Client: The target is 5-hydroxyisourate hydrolase from Propionibacteriales, or possibly one domain of it: MTMSVSSRVVDATSGAPAVGVAVSLWESAAIEGEAPAEGAWTLLSQGHSQADGTVESWAVRQGIYRLVFAIGAWWAQCGMPTVYPEAVVTFSVTDPGTHCHVTLLVSPYAYTATVTTERPVE

The starting nanobody, numbered sequentially along the chain, is: DVQLVESGGGLVQPGGSLRLSCAASESLFRKFMMAWYRQGPGEQRELVAVIPTDGVPAYADSVKGRFTISRDNAKNMVYLLMSNLRPEDTAVYYCNRPRGGPWGQGTQVTVSS

Structure prediction before any mutation:
């Protein structure tokens, strides 16, 4: 059974996809039931949000993960100041066959992350 | 305020190629992501391709594998290499930065046999 993570970035100020956001996925070395230690993260995958705002799905295993969205650099390239150098979403993937999808709705001074989970379907 | 000047459009047969250029003299050009948009007859302007400052481009699904966006920050130039052109690629093409200022005149691309 495969487990996977995908994401999508939306510009909250326009409702349009946030295109070209650098996104990275990190895996924690933390033992089950332990809080992740700073510096105990391994880069698994990285990419950019596409024209529809999506970042491709990445295969994972059971564990604790971070998605890091380089929204500071992205806002700067749009000519907008922001308080955020980055947005980080830490979440768990626990159930076999689970697909986690993270939607990040961004503005210069606020963001919302929603993590939805579902079983992969045909 | 410096205008963006698009060029390189023309009439081309299906399957053909064109290279569009976008010139700007704005000194801040190098700090922003740049994009190509297009607007067909009676249509809304749509994003075609984006090139962030790190040079990793993103494309609309309709042009992936056929179009290549690139930039030369030293010359303040953005390019769009269009290959395997189709009639539905017929449009006026514009460059700008996201959330940018006024649009230029654009450059017409017509794909017709």
């Amino acid at each position: 059974m495969t487990m996977s993570v995908s994401s999508r970035v939306v510009d909250a100020t326009s409702g349009a996809p946030a295109v070209g956001v650098a996104v990275s996925l990190w895996e924690s070395a933390a033992i089950e039931g332990e809080a992740p230690a700073e510096g105990a993260w391994t880069l698994l995958s990285q990419g950019h949000s596409q024209a529809d705002g999506t970042v491709e799905s990445w295969a994972v295993r059971q564990g604790i993960y971070r998605l890091v969205f380089a929204i500071g650099a992205w806002w700067a390239q749009c000519g907008m100041p922001t308080v955020y150098p980055e947005a980080v979403v830490t979440f768990s993937v626990t159930d076999p066959g689970t697909h986690c999808h993270v939607t990040l709705l961004v503005s210069p001074y606020a963001y919302t992350a929603t993590v939805t989970t579902e079983r992969p379907v045909e | 305020d410096v205008q963006l000047v698009e060029s390189g459009g023309g009439l081309v047969q299906p399957g053909g190629s064109l290279r569009l250029s976008c010139a700007a003299s704005e000194s801040l050009f190098r700090k922003f992501m740049m994009a190509w948009y297009r607007q067909g007859p009676g249509e809304q302007r749509e994003l075609v391709a984006v090139i962030p400052t790190d040079g990793v481009p993103a494309y609309a699904d309709s042009v992936k594998g056929r179009f290549t966006i690139s930039r030369d920050n030293a010359k303040n130039m953005v390019y769009l290499l269009m290959s395997n052109l189709r009639p539905e690629d017929t449009a006026v093409y514009y460059c700008n930065r996201p959330r940018g200022g006024p649009w230029g005149q654009g450059t017409q691309v017509t794909v017709s046999s």

Consultant: Every structure and binding effect discussed here is predicted by computation rather than measured.

Client: What does M33A do to the nanobody?

Consultant: It ranks far worse than the start. M33, in CDR1, rests against the target's Q77 and forms a backbone-to-backbone hydrogen bond with it. With alanine, no reliable binding arrangement emerges. Alanine has the same backbone groups, so the likely loss is the long side chain that helps seat them.

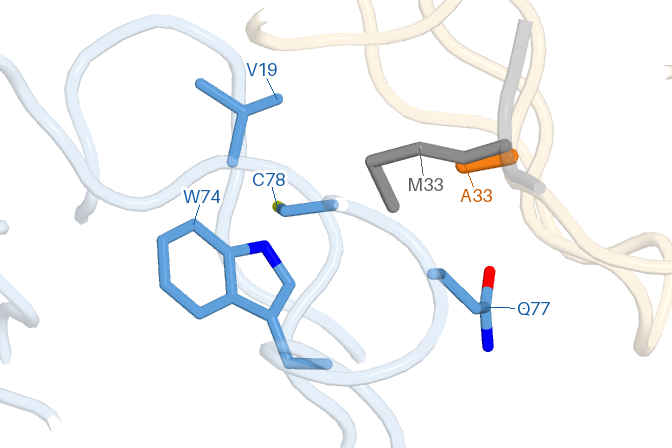
M33A beside target residues V19, W74, Q77 and C78, with the old side chain gray, the new one orange and the target's residues blue. Throughout, dashed lines are the polar contacts of just the one model drawn; the discussion ignores those that don't recur across predictions.

Client: How about F32E, next door in CDR1?

Consultant: That is expected to hurt badly. F32 lies across the target's Q77, C78 and G79, at the end of a helix, while the glutamate design has no dependable placement. A charged group probably pays too much to shed its water against this uncharged patch.

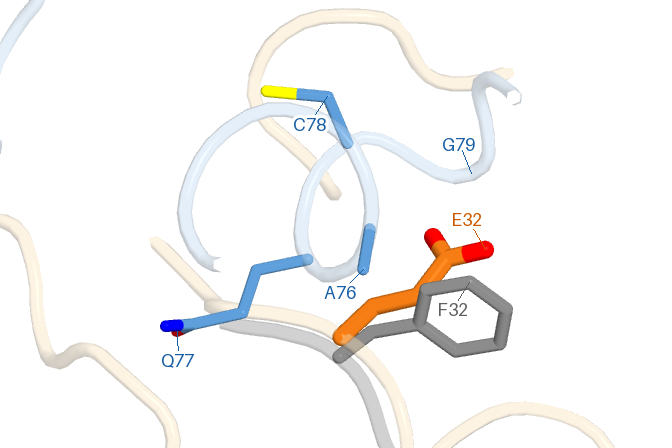
F32E with target residues A76, Q77, C78 and G79.

Client: And M33G?

Consultant: Predicted affinity decreases sharply. Methionine's contacts with the target's Q77 give way to an uncertain complex. Glycine removes the side chain altogether and may loosen the loop as well. The starting sequence remains the running best.

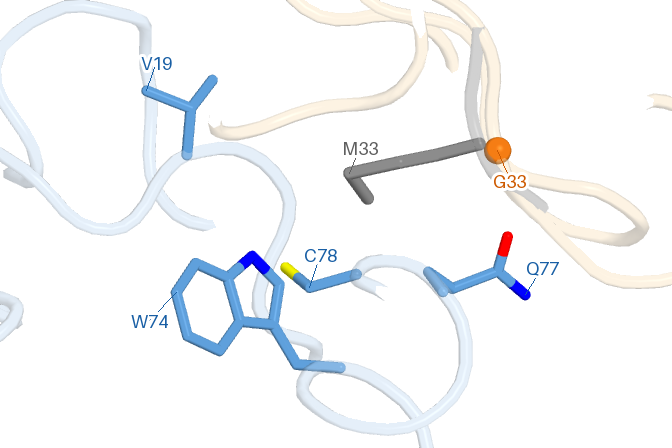
M33G with target residues V19, W74, Q77 and C78.

Client: What happens with A58F, in CDR2?

Consultant: It ranks better and becomes the running best. Alanine reaches only Q50 of the target, whereas phenylalanine covers V19, G20, H48 and Q50. The nanobody's L47 loses its contact with the target's V19, and its V56 loses H48. One broad ring spanning this surface appears to be worth more than those separate contacts.

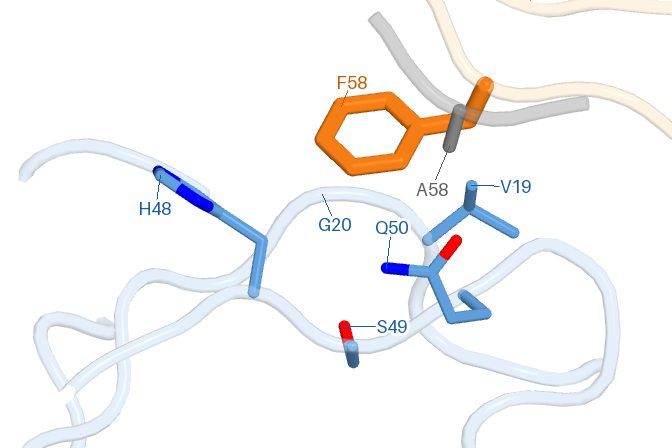
A58F with target residues V19, G20, H48, S49 and Q50.

Client: With F58 in place, how does M33A fare?

Consultant: It again ranks far worse. Methionine still lies against the target's Q77 and hydrogen-bonds to its backbone in the running best, and alanine again yields no trustworthy complex. The added ring in CDR2 apparently cannot make up for a weakened CDR1.

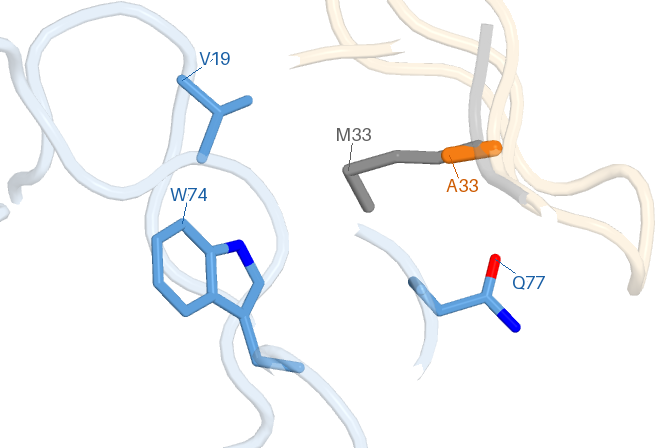
M33A in the F58 design, with target residues V19, W74 and Q77.

Client: What about Y59R, also in CDR2?

Consultant: This mutation is expected to reduce affinity. Tyrosine and arginine both only graze the target's A51, so the direct contacts explain little. The nanobody's D61 also comes close to the target's D52, and the two negative charges could repel, though that is a tentative explanation.

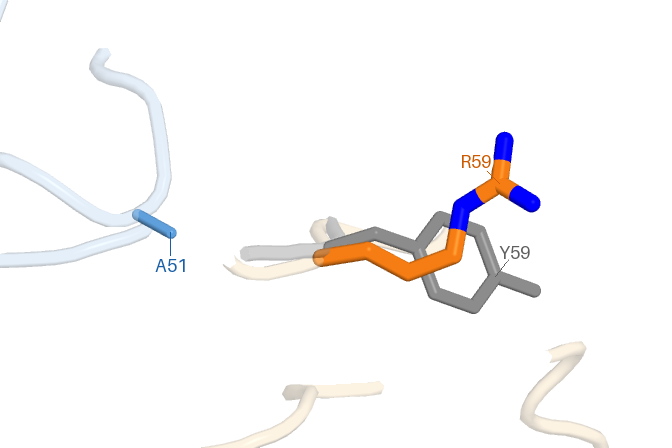
Y59R with target residue A51.

Client: What is the effect of T53P?

Consultant: Predicted affinity increases, so P53 joins F58 in the running best. Threonine at this CDR2 position leans on the target's Q77 and makes a backbone hydrogen bond to it. Proline keeps the packing but gives up the bond, and the nanobody's F32 also loses touch with Q77. Those losses do not explain a gain. Possibly proline's ring, which restricts the backbone, holds the loop in a useful shape.

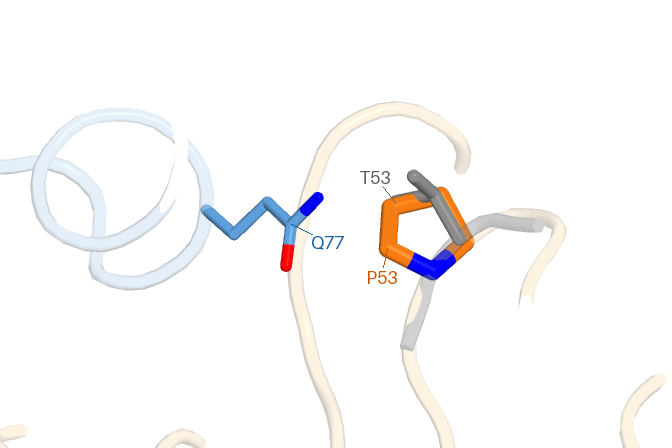
T53P with target residue Q77.

Client: Does V56I change anything?

Consultant: It ranks about the same, so valine stays. Since F58 arrived, this CDR2 position has had no consistent contact with the target, and isoleucine makes none either. The extra carbon seems to have nothing to reach.

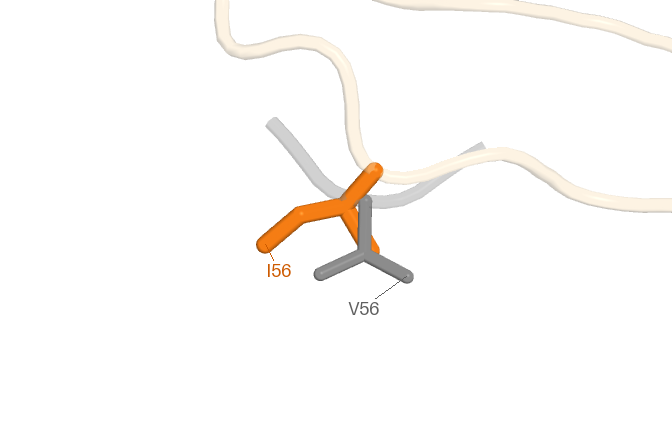
V56I, with no target residue close enough to be drawn.

Client: And if position 53 changes again, with P53Y?

Consultant: The design ranks worse. Tyrosine trades proline's packing on the target's Q77 for a backbone hydrogen bond to it, and the nanobody's F32 regains its Q77 contact. Both threonine and tyrosine make such a bond, yet both trail proline. This suggests that loop shape or a compact fit matters more here than the bond.

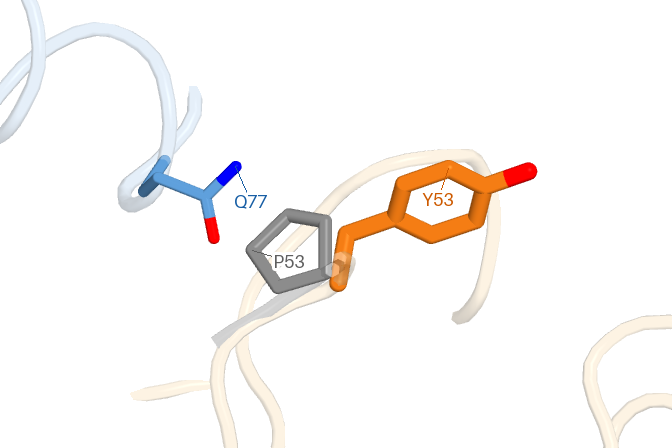
P53Y with target residue Q77.

Client: How does M33L compare with the running best?

Consultant: It is expected to hurt, though less than alanine or glycine. Leucine preserves both the packing and the backbone hydrogen bond with the target's Q77, and even adds a contact with W74. The contacts therefore do not account for the drop. Methionine's unbranched, flexible chain may simply fit the space more comfortably.

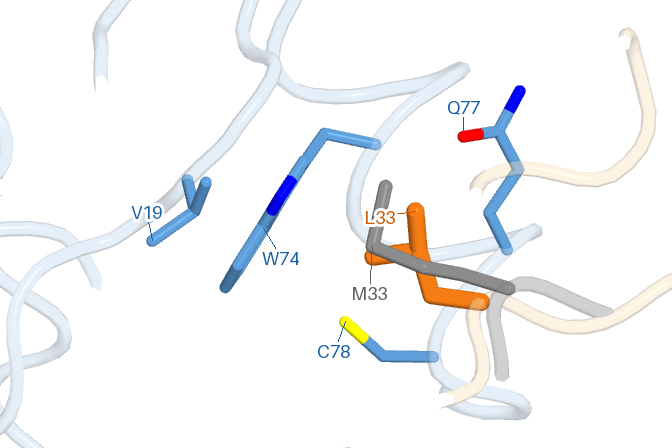
M33L with target residues V19, W74, Q77 and C78.

Client: What comes of F58W?

Consultant: A large decrease in predicted affinity. Phenylalanine sits across the target's V19, G20, H48 and Q50, but with tryptophan the nanobody finds no convincing position. Being aromatic is evidently not enough, and the larger double ring may not fit.

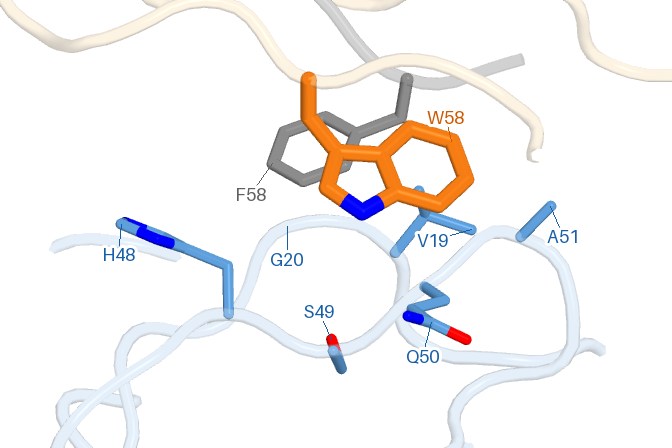
F58W with target residues V19, G20, H48, S49, Q50 and A51.

Client: How about F32I?

Consultant: Predicted affinity is essentially unchanged, and F32 is retained. In the running best, phenylalanine rests on the target's G79, while isoleucine rests on Q77 instead. Taken with the glutamate result, this suggests that the position wants a nonpolar side chain but does not need a ring.

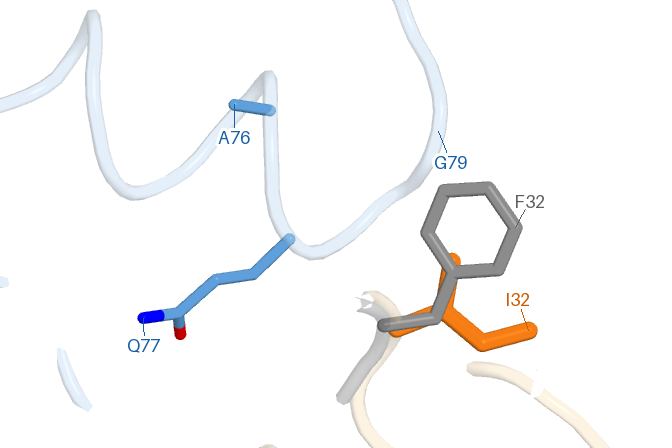
F32I with target residues A76, Q77 and G79.

Client: What does F58D do?

Consultant: It ranks far worse. The ring that covers the target's V19, G20, H48 and Q50 is gone, and the complex cannot be modelled with confidence. Aspartate is short and charged, so it probably neither covers that surface nor tolerates burial beside V19.

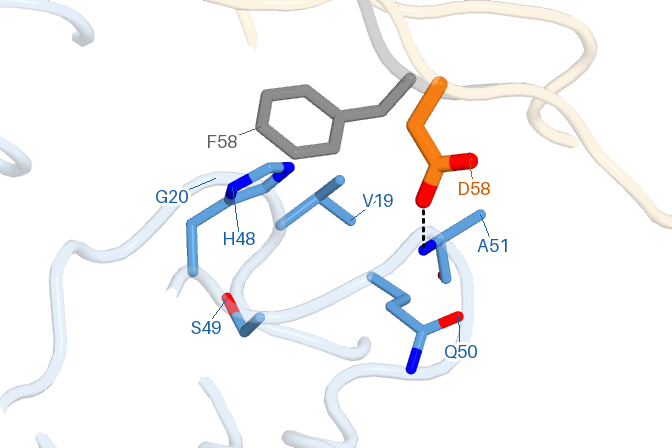
F58D with target residues V19, G20, H48, S49, Q50 and A51.

Client: And the nanobody's P52L, in CDR2?

Consultant: That is expected to enhance affinity, and L52 enters the running best alongside P53 and F58. Proline just brushes the target's Q77. Leucine also makes only light contact, but extends it to G20 and H48, and the nanobody's M33 now packs against the target's W74. The longer nonpolar side chain may fill space between the patches held by M33 and F58, although the contacts are too faint to settle the reason.

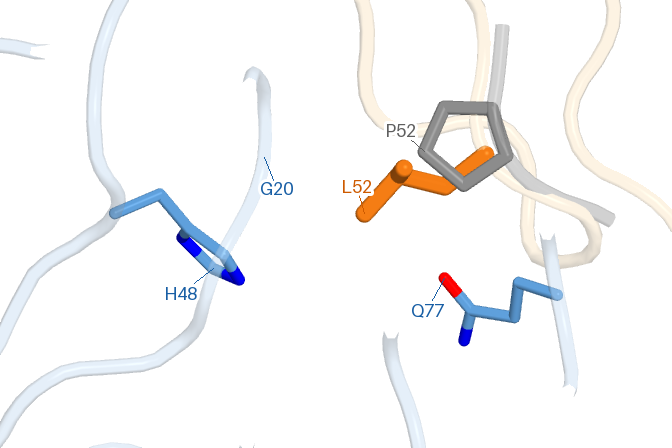
P52L with target residues G20, H48 and Q77.

Client: What if F58A now restores the original residue there?

Consultant: The reversal is expected to reduce affinity greatly. In place of phenylalanine's broad contact with the target's V19, G20, H48 and Q50, alanine only skims V19, S49 and A51. L52 and P53 do not compensate, which supports the ring as a main anchor.

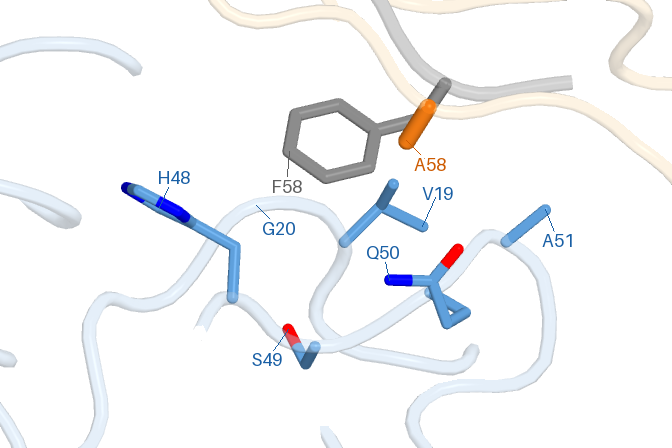
F58A with target residues V19, G20, H48, S49, Q50 and A51.

Client: How does Y59E turn out?

Consultant: It ranks about level with the running best, which keeps tyrosine. Both residues make only glancing contact with the target's A51. The nanobody's D61 approaches the target's D52, just as it does with arginine at 59, but here without an evident cost. That repulsion alone is therefore a poor explanation for the arginine result, which remains unexplained.

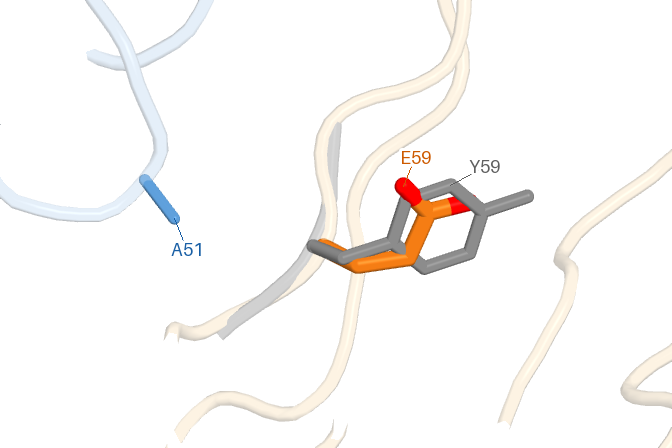
Y59E with target residue A51.

Client: What about V50G, in the nanobody's CDR2?

Consultant: Predicted affinity decreases. Valine packs against the target's V19, and glycine has no lasting contact. The nanobody's M33 picks up V19 but loses its packing on W74 and Q77, while its L47 gains the target's A51. Valine thus seems both to cover V19 and to keep methionine directed toward the helix.

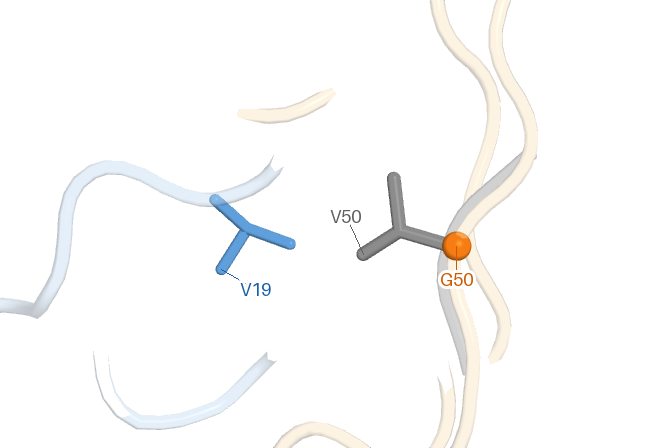
V50G with target residue V19.

Client: Which design is best overall?

Consultant: The one carrying P52L, T53P and A58F, all in CDR2. It ranks far better than the start, and its interface is predicted with confidence. Its sequence is: DVQLVESGGGLVQPGGSLRLSCAASESLFRKFMMAWYRQGPGEQRELVAVILPDGVPFYADSVKGRFTISRDNAKNMVYLLMSNLRPEDTAVYYCNRPRGGPWGQGTQVTVSS

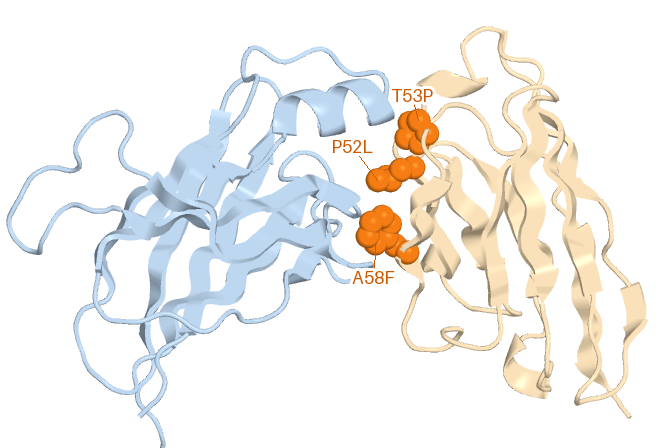
The whole final complex, with the target pale blue, the nanobody pale orange and the side chains that differ from the start as orange spheres.

Client: So what does this target want from a binder?

Consultant: The predictions favor well-fitted nonpolar side chains on two patches. The target's V19, G20, H48 and Q50 are best covered by phenylalanine at nanobody position 58, with V50 helping on V19. The target's helix around W74 and Q77 favors methionine at 33, which packs on both and hydrogen-bonds to the Q77 backbone. Beside it, position 32 accepts phenylalanine or isoleucine.

Within CDR2, the predictions prefer leucine at 52 and proline at 53, even at the price of a hydrogen bond. The nanobody's R99, in CDR3, forms a salt bridge with the target's D11, hydrogen-bonds to T13 and packs on W75. Its positive charge looks well placed, although no design tests it. Positions 56 and 59 offer little contact and show no gain from the mutations tried.

The predictions argue against a negative charge at 32 or 58, against shrinking 33, 50 or 58, and against tyrosine at 53 or arginine at 59. They also disfavor two seemingly conservative swaps, leucine at 33 and tryptophan at 58, so shape appears to matter at these two anchors as well as nonpolar character.